The target is a PEGA domain-containing protein from unclassified Candidatus Rokubacteria.

Target sequence, possibly a single domain: MVLTNPIDADVYVDGVRLQQQPNLSYDVGLLAGPHQVDIRREGFKPFSYKADIPPGGGIVLPVELEKQ

Starting antibody Fv, with heavy (H:) and light (L:) chains each numbered sequentially: VH: QVQLQESGAEVMKPGASVKISCKATGYTFTDYFMEWVKQRPGHGLEWIGEIDPYKGFTYYNEKFKGKATFTADTSSNTAYMQLSSLTSEDSAVYYCARVDYGGSYWGQGTTLTVSS VL: DIELTQSPATLSVTPGDSVSLSCRASQSVGKYLHWYQQKSHESPRLLIKYASQRLSGIPSRFSGSGSGTDFTLSINSVETEDFGMYFCQQMYELPRTFGGGTKLEIK

Predicted starting complex, target first:
Amino acid sequence: MVLTNPIDADVYVDGVRLQQQPNLSYDVGLLAGPHQVDIRREGFKPFSYKADIPPGGGIVLPVELEKQ
Amino acid sequence: QVQLQESGAEVMKPGASVKISCKATGYTFTDYFMEWVKQRPGHGLEWIGEIDPYKGFTYYNEKFKGKATFTADTSSNTAYMQLSSLTSEDSAVYYCARVDYGGSYWGQGTTLTVSS
Amino acid sequence: DIELTQSPATLSVTPGDSVSLSCRASQSVGKYLHWYQQKSHESPRLLIKYASQRLSGIPSRFSGSGSGTDFTLSINSVETEDFGMYFCQQMYELPRTFGGGTKLEIK
């Protein structure tokens, strides 16, 4: 699950944009191993998080974007 | 069957501008980054930048800031790259590409020749 | 920017030989390195993602290994269709960067 502030951002995992849920979060199901979370918002620096998912694991990622 | 179809080869004079198109078919255009790559003989591959076509957010390699401008038209599923103030250093093959967890898809390349 | 140095620049082999191509990063990129193939007059094709994960449809004779700064693409028993350029790309940070490439050619 990814949460962003500001909430009006685009969230990608491995180059694929995630759909925002009604609660303004982004749900993600990932295979084990390395993945990349990319977040983009106009006026904010690109954000990148390198996730290494353990077998049977997941992530909870709250993100505060930094203004340019 | 994902396809990226780029516009045709261009011959331009120094100082001009050019706009290269990349038409996407076979997938939801707004669900993936579109990337742009420059290839010159002897200089390999250079990453120019990317566009998030869903909201039009862009990121440029600093080397190409002021040179390249990305746009996307979601009504036609077409990404564009404009190159301004052309010089002979801009002569190259330009690719659009979509790269994701499942693989990569590249346009066929657009050859740009800048000569006086 | 992270610099990727590929070696050798050219590798001349006979079909059936096994080869290794090197990519070295100027700083650690973890496993965030991809390998591409580009045949003459074609667009690049992703072979290996995240250092070692072969894409669907890529022949099993291709394998990738390494992490951090030193990476290897191995081709067991080169086939005639494998000749061309091979590039590494780091996905660790922006801007993305590519290595200079290794040309695999027939001896």

Every structure and every change in binding described here comes from prediction, not measurement.

The first candidate changes H: phenylalanine 57 to glutamate. This CDR-H2 ring rests against target Asp10, Arg40, Arg41 and Glu42. The predicted effect on affinity is strongly detrimental. No reliable pose emerges, but a carboxylate here would give up nonpolar contact and may be repelled by the target's Asp10 and Glu42, despite the neighboring arginines.

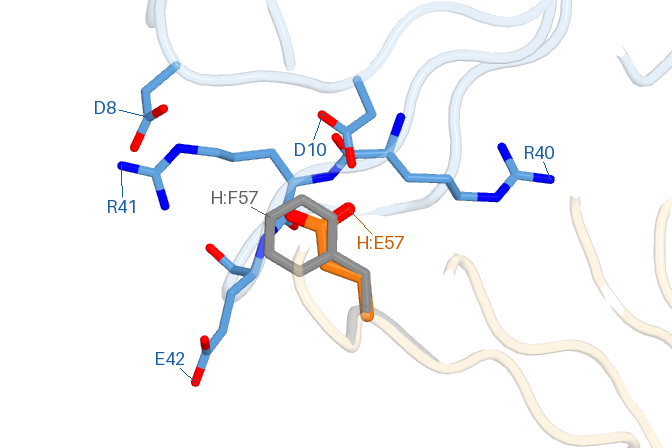
H: phenylalanine 57 to glutamate, laid onto the parent's pose near target Asp10, Arg40, Arg41 and Glu42, with the old side chain gray, the new one orange and target residues blue. Dashes in these pictures mark polar contacts in a single prediction; a bond that most other predictions lack is treated as absent in the text.

The next candidate pairs H: tyrosine 54 to threonine with L: arginine 96 to phenylalanine. The CDR-H2 tyrosine lies against target Arg17, and the CDR-L3 arginine sits near the like charge of target Arg40. Following these substitutions, the modelled complex is far less stable. Its pose is uncertain, and the loss cannot be assigned to either change.

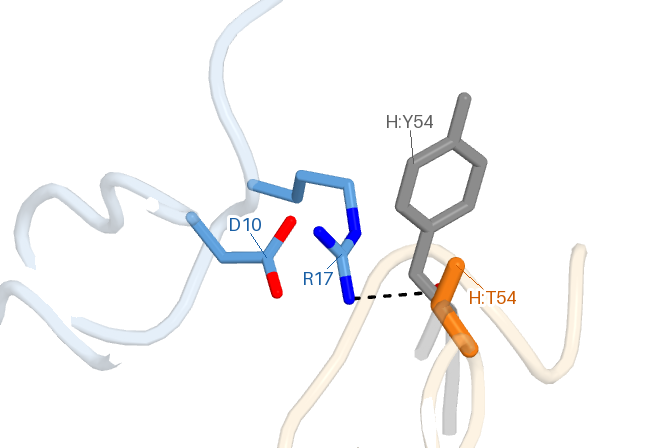
H: tyrosine 54 to threonine, with target Asp10 and Arg17.

In CDR-L3, L: tyrosine 92 to arginine replaces a residue that leans on target Lys50 and hydrogen-bonds to it through the backbone. This variant of the parent sequence is predicted to be a weaker binder. There is no dependable pose to inspect, though repulsion between the new arginine and the target lysine is a likely cause.

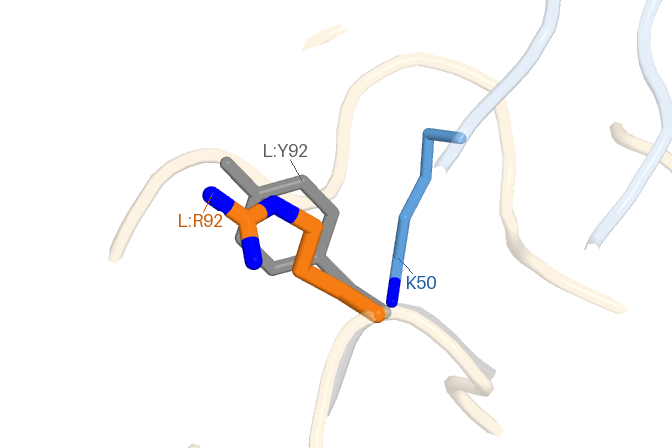
L: tyrosine 92 to arginine, with target Lys50.

H: valine 99 to leucine alters a CDR-H3 residue that only grazes target Asp14 and Gly15. The computed verdict is severely destabilizing for binding. The model cannot place this candidate with confidence, and such marginal contacts do not explain the loss. The longer side chain may disturb the loop's shape.

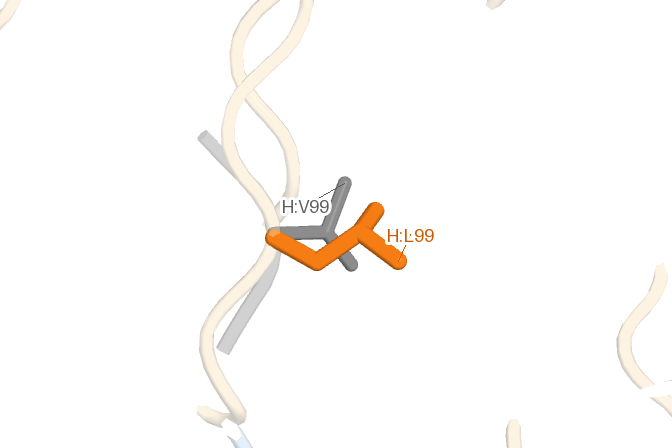
H: valine 99 to leucine, with no target residue close enough to be drawn.

Back in CDR-H2 comes H: aspartate 52 to threonine. The aspartate hydrogen-bonds to target Tyr12 and presses against both that ring and the similarly charged target Asp10. The substitution is expected to strengthen the complex. Threonine keeps the Tyr12 contact without the hydrogen bond, and relief of charge repulsion probably outweighs that cost. Elsewhere, H:Phe33 reaches target Gly15, L:Met91 loses its backbone hydrogen bond to target Gln36, and L:Arg96 is no longer close to target Arg40. This candidate becomes the parent sequence.

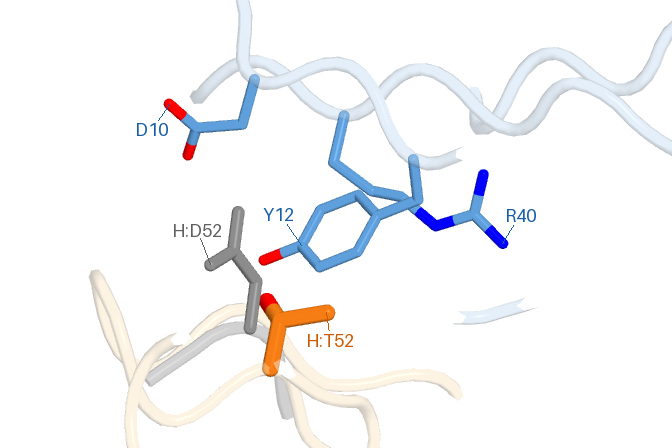
H: aspartate 52 to threonine, with target Asp10, Tyr12 and Arg40.

H: tyrosine 54 to histidine is then combined with L: tyrosine 92 to aspartate. In the parent sequence, the heavy-chain tyrosine touches target Asp10 and Arg17, while the light-chain one meets target Lys50. The predicted effect on affinity is beneficial. Both new residues preserve those contacts, with H:His54 adding a hydrogen bond to Asp10 and L:Asp92 a salt bridge to Lys50. L:Tyr32 also reaches target Gln36, and L:Met91 recovers its bond there. Charge pairing at L:92 would fit the earlier arginine result, but neither substitution is isolated here. Both are carried forward.

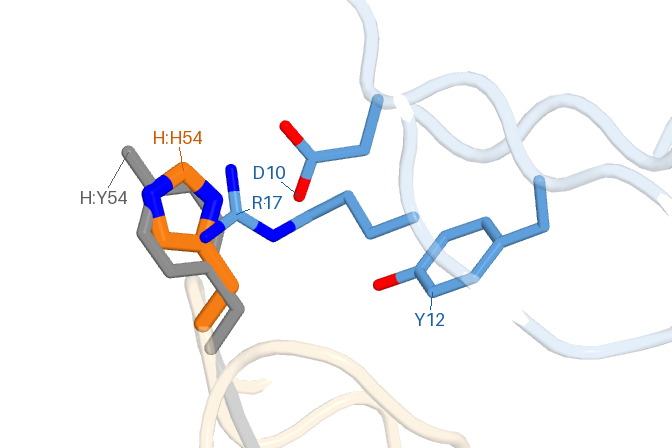
H: tyrosine 54 to histidine, with target Asp10, Tyr12 and Arg17.

H: phenylalanine 57 to valine revisits the ring that now lies along target Arg40, Arg41 and Glu42. With this substitution, the modelled complex is more stable. Valine touches the same residues, so contacts alone do not account for the gain. A compact nonpolar group may simply fit better, without the charge that glutamate brought. H:Val57 joins the parent sequence.

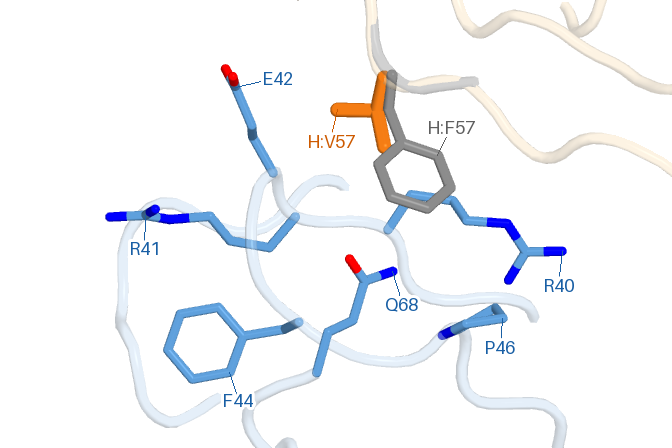
H: phenylalanine 57 to valine, with target Arg40, Arg41, Glu42, Phe44, Pro46 and Gln68.

In CDR-H1, H: phenylalanine 33 to leucine replaces a ring seated against target Tyr12, Gly15, Asp38 and Arg40. The candidate is predicted to bind more weakly than the parent sequence. Leucine retains Tyr12 and forms a backbone hydrogen bond with Gly15, but loses Asp38 and Arg40, and neighboring contacts shift. A broad, flat ring probably covers this patch better. Phenylalanine stays.

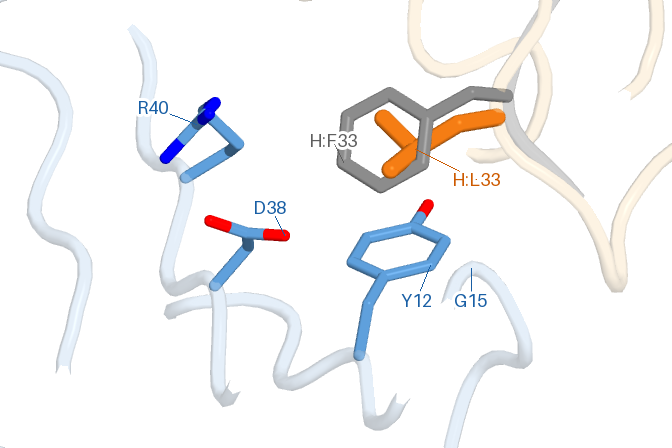
H: phenylalanine 33 to leucine, with target Tyr12, Gly15, Asp38 and Arg40.

H: tyrosine 101 to asparagine comes together with L: tyrosine 32 to phenylalanine. The first, in CDR-H3, touches target Asp14 and His35 and shares a backbone hydrogen bond with Asp14. The second, in CDR-L1, hydrogen-bonds to the backbone of target His35 and Ala51 and contacts Gln36 and Lys50. The computed verdict is neutral for binding. H:Asn101 holds Asp14 but gives up His35, while L:Phe32, lacking the hydroxyl and its bonds, settles against target Pro34, His35 and Lys50. New packing may offset the losses. Neither change is kept.

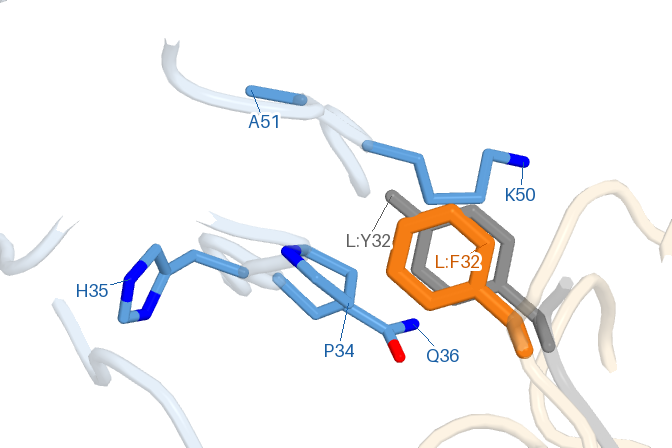
L: tyrosine 32 to phenylalanine, with target Pro34, His35, Gln36, Lys50 and Ala51.

H: histidine 54 to asparagine exchanges the residue that hydrogen-bonds to target Asp10 and lies against it and Arg17. This is expected to leave the strength of the complex about unchanged. The amide maintains the hydrogen bond and the Arg17 contact, suggesting that a ring is unnecessary here. The parent sequence keeps histidine.

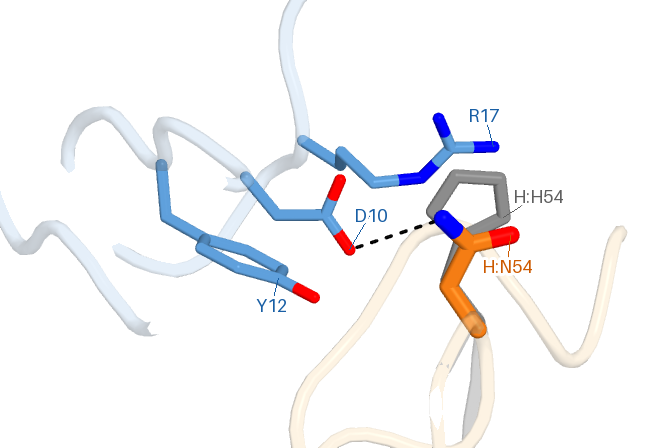
H: histidine 54 to asparagine, with target Asp10, Tyr12 and Arg17.

H: phenylalanine 33 to tyrosine adds a hydroxyl to the ring facing target Tyr12, Gly15, Asp38 and Arg40. The predicted effect on affinity is strongly detrimental. Tyrosine gains a hydrogen bond to Asp38 but, like leucine, loses Arg40, and L:Tyr32 again slips off target Gln36. The new bond may not repay the cost of burying a polar group and disturbing the fit.

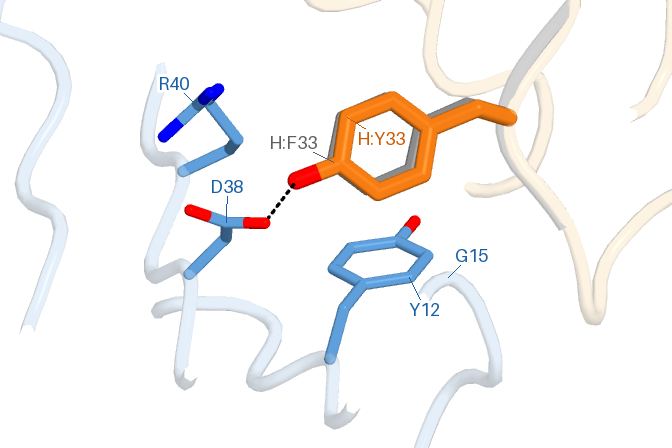
H: phenylalanine 33 to tyrosine, with target Tyr12, Gly15, Asp38 and Arg40.

Another candidate joins H: threonine 30 to isoleucine with H: histidine 54 to isoleucine. The CDR-H1 threonine hydrogen-bonds through its backbone to target Arg17, and the histidine engages target Asp10 and Arg17. After both substitutions, the modelled complex is about equally stable. H:Ile30 preserves the backbone bond, while H:Ile54 touches only Arg17. Unless the changes compensate for each other, the hydrogen bond to Asp10 seems dispensable. Neither is adopted.

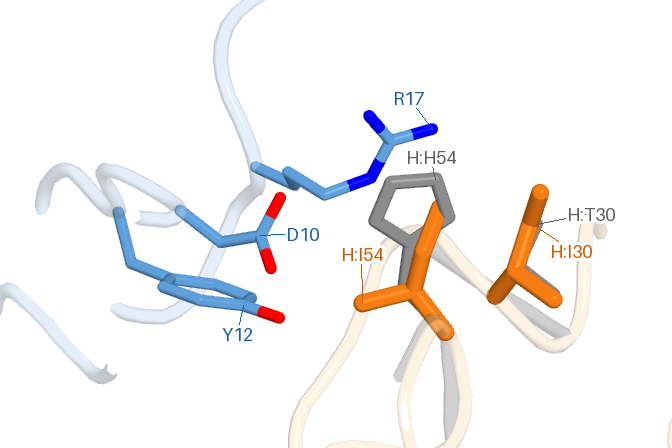
H: histidine 54 to isoleucine and H: threonine 30 to isoleucine, with target Asp10, Tyr12 and Arg17.

H: tyrosine 101 to arginine returns to the residue that touches target Asp14 and His35. The variant is predicted to bind about as well as the parent sequence. Arginine trades His35 for contact with target Val16 and a hydrogen bond to the backbone of target Val13. The backbone bond with Asp14 survives, as it did with asparagine, which may explain the tolerance. Tyrosine remains.

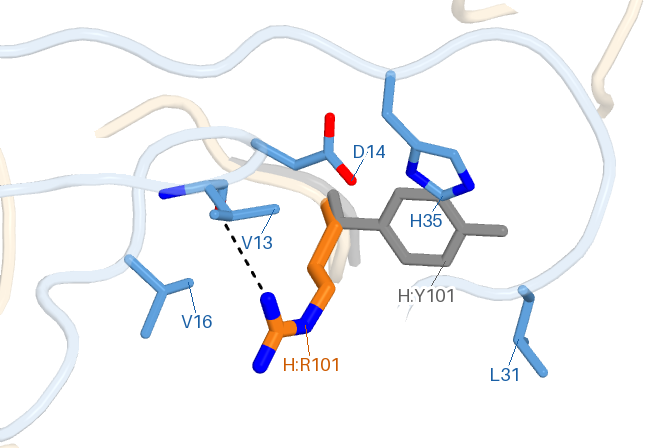
H: tyrosine 101 to arginine, with target Val13, Asp14, Val16, Leu31 and His35.

L: arginine 96 to serine removes a positive charge that, in the current parent sequence, again sits near target Arg40. The computed verdict is destabilizing for binding. Serine makes no lasting target contact, H:Tyr101 loses target His35, and L:Tyr32 loses target Gln36. The arginine may support the surrounding loops enough to outweigh any repulsion, which would also fit the earlier candidate carrying phenylalanine here. It is retained.

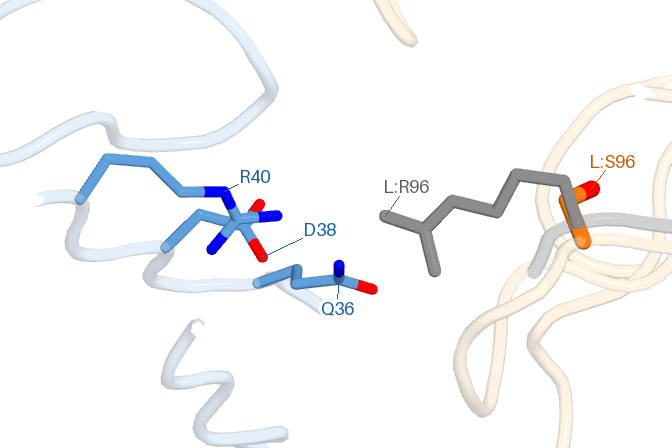
L: arginine 96 to serine, with target Gln36, Asp38 and Arg40.

H: tyrosine 32 to tryptophan is paired with L: tyrosine 50 to arginine. The former, in CDR-H1, rests on target Val16. The latter, in CDR-L2, hydrogen-bonds to target Asp14 and covers it along with Pro34 and His35. Together they are expected to weaken the complex. H:Trp32 adds contact with target Gly15, and L:Arg50 forms a salt bridge with Asp14 but leaves Pro34 and His35. Although H:Tyr101 gains a hydrogen bond to target Gln36, H:Phe33 and H:Asp100 lose Gly15, and H:Thr52 loses target Arg40. Lost packing may outweigh the gains, though neither substitution can be singled out.

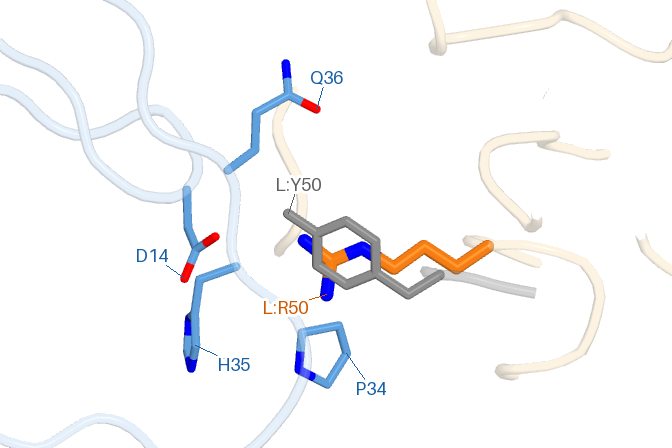
L: tyrosine 50 to arginine, with target Asp14, Pro34, His35 and Gln36.

L: glutamine 53 to threonine shortens a CDR-L2 residue that just brushes target Pro34. No appreciable effect on affinity is expected. Threonine has no steady contact with the target, so this peripheral position probably contributes little. The parent sequence is unchanged.

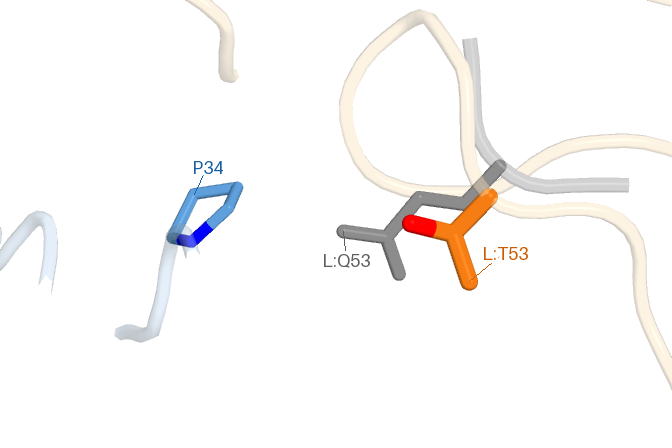
L: glutamine 53 to threonine, with target Pro34.

The best design overall carries H:Thr52, H:His54, H:Val57 and L:Asp92. It has a confidently modelled interface and is predicted to bind far better than the starting antibody.

Final sequence: VH: QVQLQESGAEVMKPGASVKISCKATGYTFTDYFMEWVKQRPGHGLEWIGEITPHKGVTYYNEKFKGKATFTADTSSNTAYMQLSSLTSEDSAVYYCARVDYGGSYWGQGTTLTVSS VL: DIELTQSPATLSVTPGDSVSLSCRASQSVGKYLHWYQQKSHESPRLLIKYASQRLSGIPSRFSGSGSGTDFTLSINSVETEDFGMYFCQQMDELPRTFGGGTKLEIK

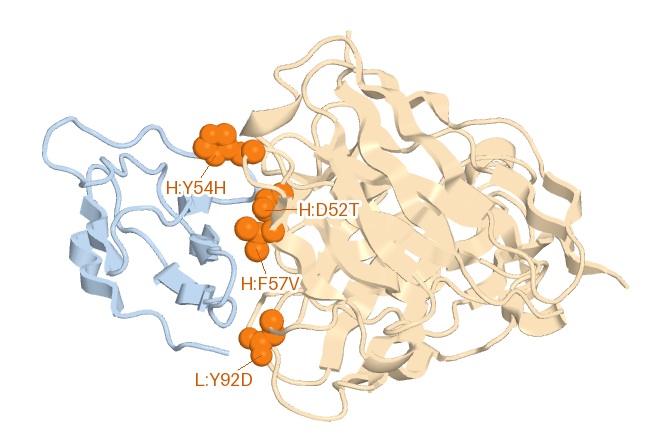
The whole final complex, with the target pale blue, the binder pale orange and the side chains that differ from the start as orange spheres.

For this target, the predictions favor phenylalanine at H:33, spanning target Tyr12, Gly15, Asp38 and Arg40, with a small uncharged residue at H:52 and a compact nonpolar one at H:57. They also favor retaining H:Val99 and L:Arg96 and, on evidence from paired substitutions, aspartate at L:92 opposite target Lys50 and tyrosines at H:32 and L:50. Salt bridges from H:Asp31 to target Arg17, H:Glu50 to target Arg40 and H:Lys55 to target Asp10 also carry the modelled interface, although none is tested by substitution. H:54 and H:101 accept varied side chains that keep contact with target Arg17 and Asp14, respectively, and H:30 and L:53 appear tolerant too.

The predictions argue against acidic residues at H:52 or H:57, arginine at L:92, leucine at H:99, and leucine or tyrosine at H:33. They also caution against giving up established packing for a new hydrogen bond or salt bridge.